User: The target is the outer membrane lipoprotein carrier protein LolA from Nitratifractor.

Target sequence: MFLKYSLILIALLFTLNAQGITLPAAMEAKFVQKVTNPKKKVIRYEGRLVMDNKSRFKWSYLKPSKKEVCSDGKRVLVVDHDLEQVSTYRMNRGFDLAAALKRAKHYKGRLYTAAYQGRTYTIAVDPKGYIEQIAYRDDMDNVVNIHLYNVHTYAKPMPAGRFRCTYPKSYDVIEG

Starting minibinder: MITKEEIKEFLKILRKFLASGFFPGFFREYYEALLRQAEREIKNGGSERVRKKLKKLLEEFREEFRDFV

Modelled complex:
């Protein structure tokens, strides 16, 4: 009698520990993005990411180019500091990592896949279920890999200012 | 000085990269807006401001992606 209940409890605890992707209220990280072509040549980008579970985010590319991508959940602002110009568009035409993570399906071990805007992404998580890597293959057969490190997660929302880009008034506004 | 034909050829290459998903998805709309602006300016005789920015973009693209072309 007790052995049967003990096995059920152990199985239940094991099942509860086999979780999917954990999306915190907010997170920030450093990132490295590598693009590898079929000839194995690599372009490396570095930057910082701040995002929440409400589709607010700021991607700050620092090397080799200086670009920032911010969103309040409705619109996306791209600031190109190299060309001194900005562009804005609606979120439904942009990439929202939080939305992609919410669509992820378990694949194998700590790997997940997400179909988002016509492309399949592979997502790796740490043992606690927080994203640490996202990858995809483009139509030129390049492999794009984004690795997150120095990840900090938060149980409470961040202030809206963390997701805001600033730029000098001298920048040009580009409209499509 | 960069020529109108050089600008057109560069824009074709950049559009191919964008269509492939080479840039992260949130840059796709930005570069498409930039391309549309450049095409309008070339059609209308071109502005010096846009030509200078396209020259800078071309130079940075050649340096950044020299092993990808």
């Amino acid at each position: 009698m007790f052995l049967k209940y003990s096995l059920i409890l152990i199985a239940l605890l094991f099942t509860l520990n086999a979780q999917g992707i954990t999306l915190p209220a907010a997170m920030e990280a450093k990132f490295v993005q590598k693009v590898t072509n079929p000839k194995k040549k690599v372009i490396r980008y570095e930057g910082r990411l701040v995002m929440d579970n409400k589709s607010r985010f700021k991607w700050s590319y620092l090397k080799p180019s200086k670009k920032e991508v911010c969103s309040d959940g409705k619109r996306v602002l791209v600031v190109d500091h190299d060309l001194e110009q900005v562009s804005t568009y609606r979120m439904n035409r942009g990439f929202d990592l939080a939305a992609a993570l919410k669509r992820a399906k378990h694949y194998k071990g700590r790997l997940y896949t997400a179909a988002y805007q016509g492309r399949t992404y592979t997502i790796a998580v740490d043992p606690k279920g927080y994203i640490e890597q996202i990858a995809y293959r483009d139509d030129m057969d390049n492999v794009v890999n984004i690795h997150l490190y120095n990840v900090h997660t938060y149980a409470k929302p961040m202030p809206a200012g963390r997701f805001r880009c600033t730029y000098p008034k001298s920048y040009d506004v580009i409209e499509g | 000085m960069i020529t109108k034909e050089e600008i057109k050829e560069f824009l074709k290459i950049l559009r191919k990269f964008l269509a492939s998903g080479f840039f992260p998805g949130f840059f796709r709309e930005y570069y498409e807006a930039l391309l549309r602006q450049a095409e309008r300016e070339i059609k209308n005789g071109g502005s010096e401001r846009v030509r200078k920015k396209l020259k800078k973009l071309l130079e940075e693209f050649r340096e950044e992606f020299r092993d990808f072309v």

Advisor: All structures and binding effects here are computed estimates, untested by experiment.

User: Does changing the binder with A33E and K53D leave predicted binding intact?

Advisor: No, it is predicted to impair binding severely. In helix 2, A33 rests against target I174. In helix 3, K53 forms a salt bridge with target D172 and hydrogen bonds to Q85 and the L83 backbone. The variant has no reliable pose. Aspartate may repel D172, though either change could be responsible.

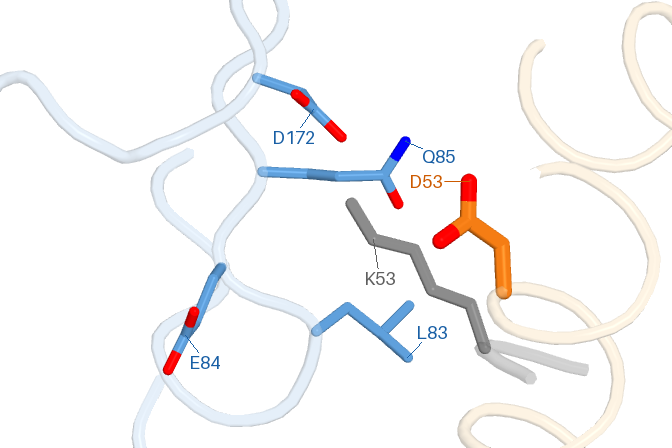
K53D near target L83, Q85 and D172, with the old side chain gray, the new one orange and target residues blue. Each close-up shows one of several predicted models, with close polar atoms joined by dashes; only those that persist from model to model count as bonds in the text.

User: Summarise the expected binding consequence of R49G with K53R.

Advisor: Reduced predicted binding. Glycine removes helix 3's salt bridge from R49 to target D172. R53 keeps its own bridge to D172 but loses lysine's hydrogen bonds to target Q85 and L83. Either loss could matter, as could glycine's tendency to loosen helices.

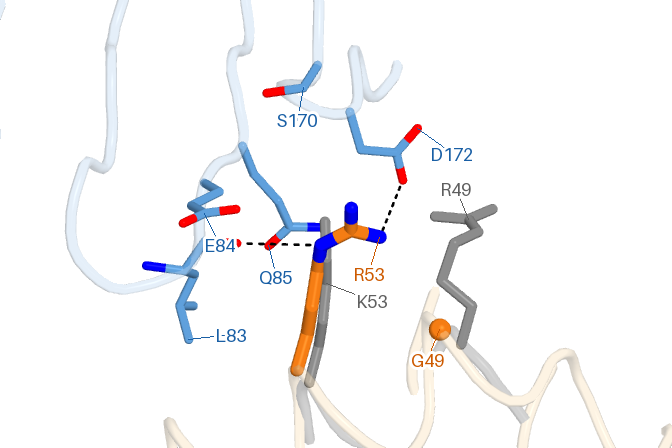
K53R and R49G near target L83, Q85 and D172.

User: Classify F22S with F27M as likely affinity-enhancing, affinity-reducing or neutral.

Advisor: Affinity-enhancing in the model, so this becomes the baseline. Loop residue 22 trades packing on target V35 for a backbone hydrogen bond to Y45, and binder P24 gains contact with target Y61. In helix 2, M27 retains target Y61, K67 and V69 but loses V78. The loop may settle better, though this step cannot divide the credit.

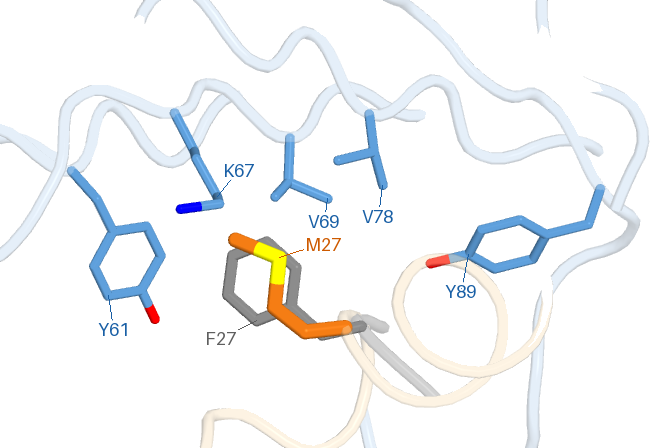
F27M among target Y61, K67, V69 and V78.

User: Does F26L preserve binding in the model?

Advisor: Yes, predicted binding improves, and L26 is carried forward. In helix 2, F26 lies against target W59, Y61, V69 and F95. Leucine contacts F57 and V69, keeping the backbone hydrogen bond to target Y89. A smaller hydrophobic side chain may fit this aromatic pocket more comfortably.

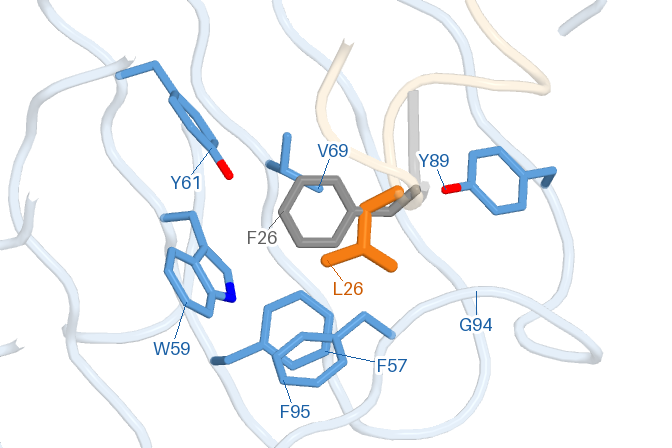
F26L among target F57, W59, Y61, V69 and F95.

User: What is the expected consequence of R36K with Q37V?

Advisor: Weaker predicted binding. Both helix 2 residues are peripheral: R36 grazes target E175, and Q37 grazes Q85 and I174. K36 has no lasting contact, and V37 only brushes I174. Binder Y30 loses its hydrogen bond to target Q85 and, like binder L34, its packing on I174, so the cost may be indirect.

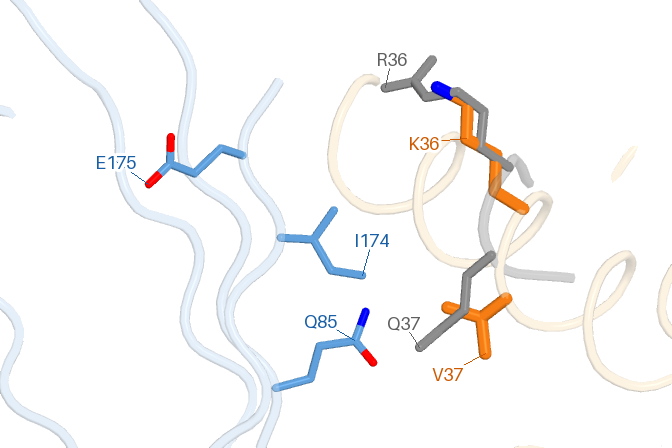
Q37V and R36K near target Q85, I174 and E175.

User: How would you classify L34I with E60K?

Advisor: Strongly affinity-reducing, by prediction. Helix 2's L34 packs against target I174, which isoleucine hardly reaches. In helix 3, K60 gives up a hydrogen bond to target S65 but replaces an unfavorable charge pairing with a salt bridge to D82. Meanwhile, binder S20 and S22 lose backbone hydrogen bonds to target N142 and Y45. An attractive new charge pair need not improve the whole interface.

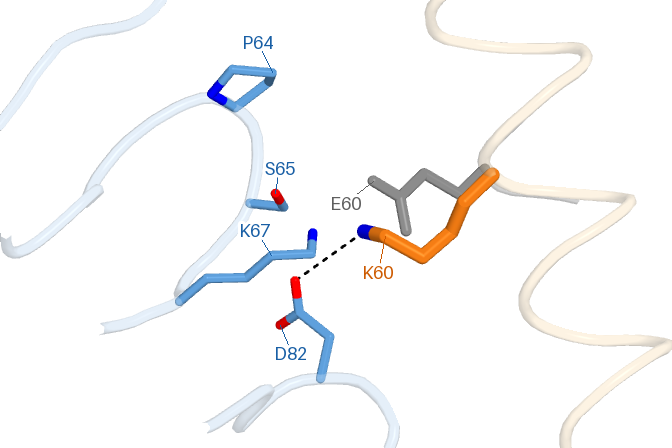
E60K near target S65, K67 and D82.

User: Is binding expected to survive F17Y with M27Y?

Advisor: No, predicted binding falls sharply. Helix 1's F17 skims target Y45, a contact tyrosine loses. Y27 keeps methionine's partners and adds target V78, but binder L26 loses target F57, and binder K53 loses L83. The added hydroxyls may be awkward to accommodate, though neither change is isolated.

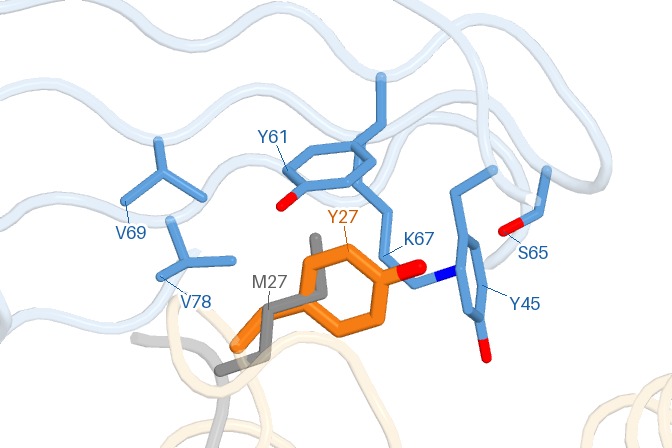
M27Y among target Y61, K67, V69 and V78.

User: Summarise the modelled effect of S22T with L57A.

Advisor: Greatly reduced predicted binding. T22 hydrogen bonds to target D138 in place of serine's backbone bond to Y45, and binder P24 leaves target Y45 and Y61. In helix 3, alanine loses most of L57's packing on target L83. Both the shifted loop and the lost hydrophobic cover could contribute.

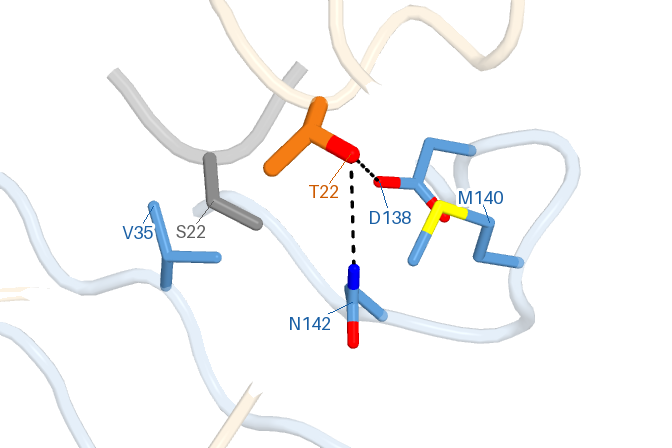
S22T near target V35, D138, M140 and N142, with the old binder laid onto the new pose.

User: Is M27F likely to be enhancing, reducing or neutral?

Advisor: Neutral in the model, so M27 stays. Both side chains lie against target Y61, K67 and V69, which apparently accept either hydrophobic shape. This hints that F22S drove the earlier gain, although position 26 has changed since.

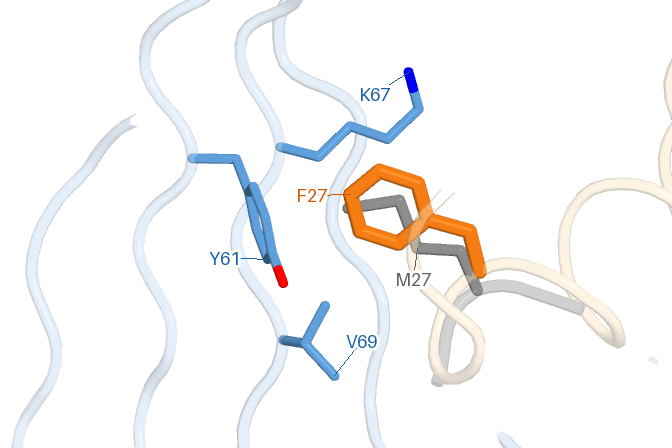
M27F beside target Y61, K67 and V69.

User: Do P24Y and Y30N leave predicted binding intact?

Advisor: No, the predicted loss is severe, with no dependable pose. Loop residue P24 normally sits against target Y45 and Y61. Helix 2's Y30 packs on target K67, V78 and I174 while hydrogen bonding to D80 and Q85. Asparagine is probably too short to do both jobs, and replacing proline may also unsettle the loop.

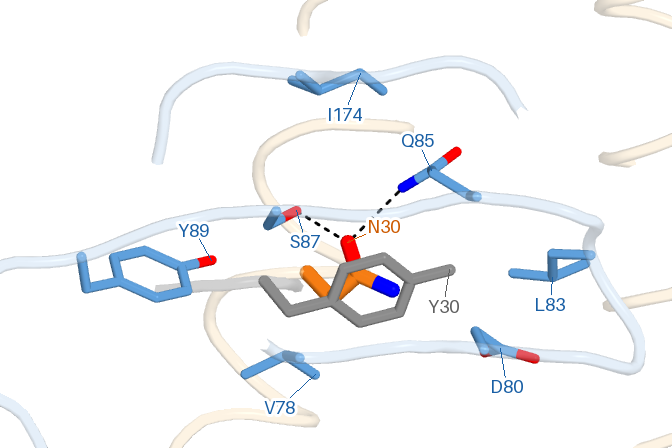
Y30N near target V78, D80, Q85 and I174.

User: Summarise what A33K with D67E is expected to do.

Advisor: Enhanced predicted binding, making this the baseline. A33 contacts only target I174, whereas lysine extends along I174, E175 and G176 and hydrogen bonds to S87 and the T88 backbone. Binder R40 also gains a hydrogen bond to target G176. In the binder's tail, E67 loosens aspartate's contact with target K41. Lysine's reach is the likelier explanation, but it is not tested alone.

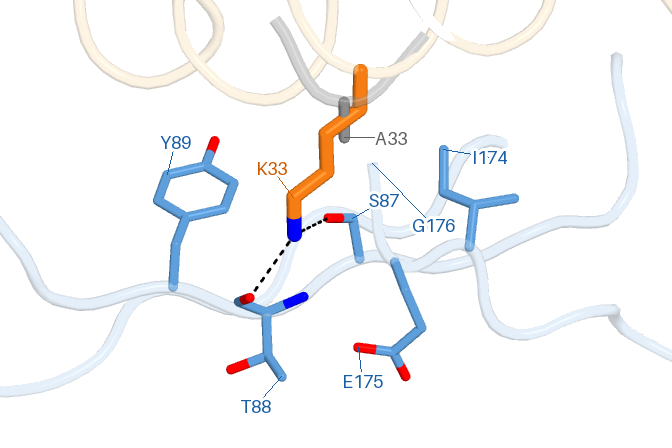
A33K near target S87, T88, I174, E175 and G176.

User: How does the model classify R40S?

Advisor: Neutral for predicted affinity, and R40 stays. Serine loses helix 2's hydrogen bond to the backbone of target G176. That bond appears dispensable, perhaps because water readily substitutes at the target's chain end.

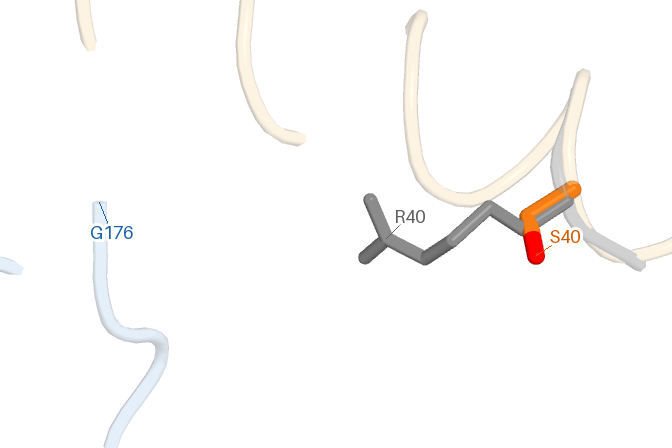
R40S near target G176.

User: Does S22Q leave binding intact?

Advisor: Yes, predicted binding is essentially untouched, and S22 stays. Glutamine keeps the packing on target I43 and the backbone bond to Y45, adding hydrogen bonds to N37 and the V35 and K41 backbones. These bring no net gain, possibly because ordering a flexible side chain and stripping its water offset them.

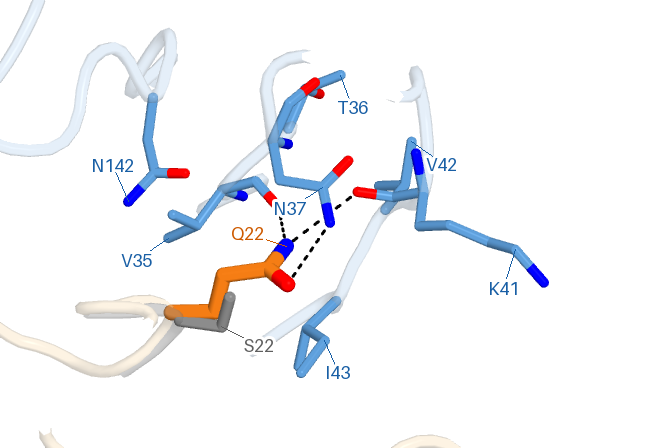
S22Q near target V35, N37, K41 and I43.

User: What is the expected consequence of F17W with E60M?

Advisor: Much weaker predicted binding. W17 still only skims target Y45. M60 rests against target S65 and D82 but loses glutamate's hydrogen bond to S65 and salt bridge to K67. Binder G21 and S22 also lose backbone bonds to target N142 and Y45. Tryptophan may displace the loop, or the lost polar contacts may be to blame.

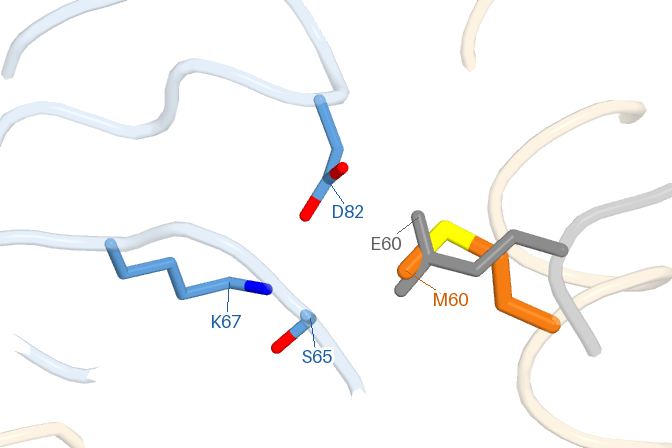
E60M near target S65, K67 and D82.

User: Classify K33Y with K53H by expected affinity.

Advisor: Strongly affinity-reducing in the prediction, which finds no trustworthy pose. The changes remove the lysine bonding to target S87 and T88 and the one bonding to Q85 and D172. Tyrosine is bulky and uncharged, and histidine is shorter and mostly neutral, so both probably substitute poorly.

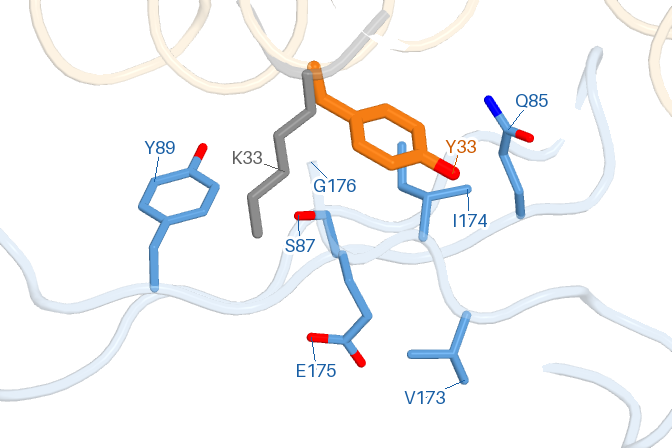
K33Y near target S87, I174, E175 and G176, with the variant laid onto the earlier design's pose.

User: Does binding hold up with S22F and R40L?

Advisor: No, it is predicted to drop steeply. F22 returns to target V35, abandoning I43 and the backbone bond to Y45. L40 loses target G176. Since R40S loses that bond harmlessly, phenylalanine is the stronger suspect, though leucine could carry its own cost.

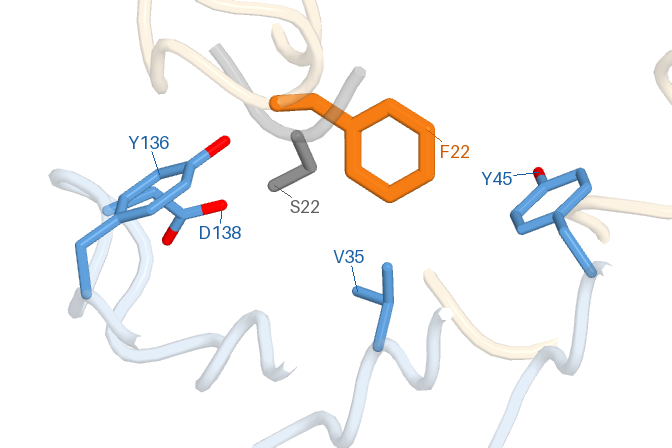
S22F near target V35, Y45, Y136 and D138, with the old binder laid onto the new pose.

User: Summarise the modelled effect of G25S with L26R.

Advisor: Greatly reduced predicted binding, without a credible pose. G25, early in helix 2, has no stable target contact, while L26 now nestles among target F57, V69, M91 and F95. Burying arginine's charge there is probably costly, though losing glycine could also strain the backbone.

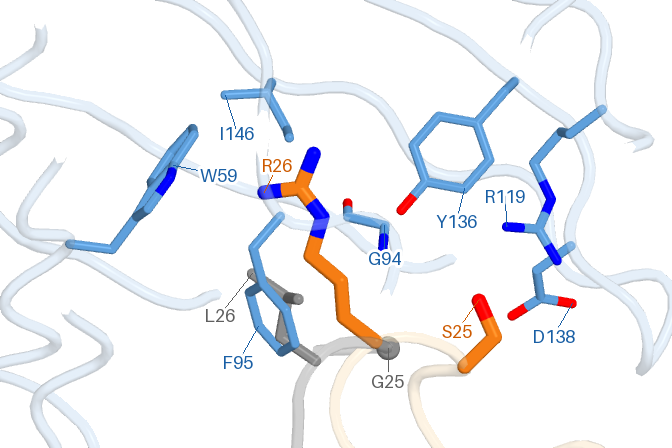
L26R and G25S near target W59, F95, R119 and D138.

User: Which design comes out best, and what does this target want?

Advisor: The design carrying F22S, F26L, F27M, A33K and D67E, which is predicted to bind far better than the start.

Final sequence: MITKEEIKEFLKILRKFLASGSFPGLMREYYEKLLRQAEREIKNGGSERVRKKLKKLLEEFREEFREFV

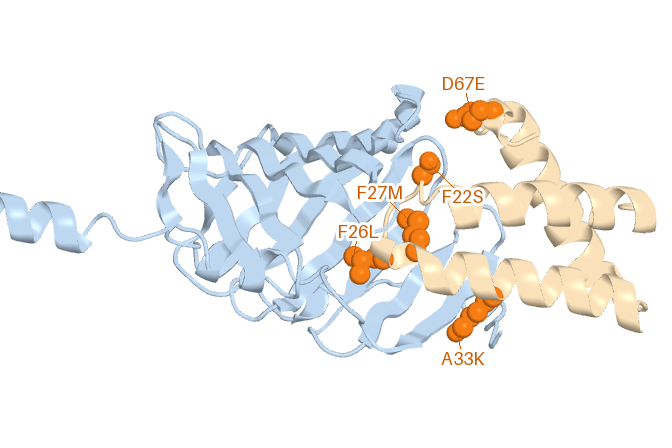
The final complex, with the target pale blue, the binder pale orange and side chains that differ from the start as orange spheres.

The predictions favor a hydrophobic center on helix 2: leucine at 26 against target F57, V69 and F95, and methionine or phenylalanine at 27 against Y61, K67 and V69. Beside them, Y30 combines packing with hydrogen bonds to target D80 and Q85. In the preceding loop, they favor serine or glutamine at 22, preserving the backbone bond to target Y45, with proline at 24.

Around this center, the favored design has K33 reaching target S87 and T88, R49 and K53 pairing with target D172, L57 covering target L83, and E60 meeting target S65 and K67. Binder position 40 tolerates serine.

The predictions argue against charge at 26, phenylalanine or threonine at 22, larger aromatics at 17, shortening 30 or 57, and replacing K53 or E60. These warnings all come from paired changes, so the blame on any single residue remains an inference.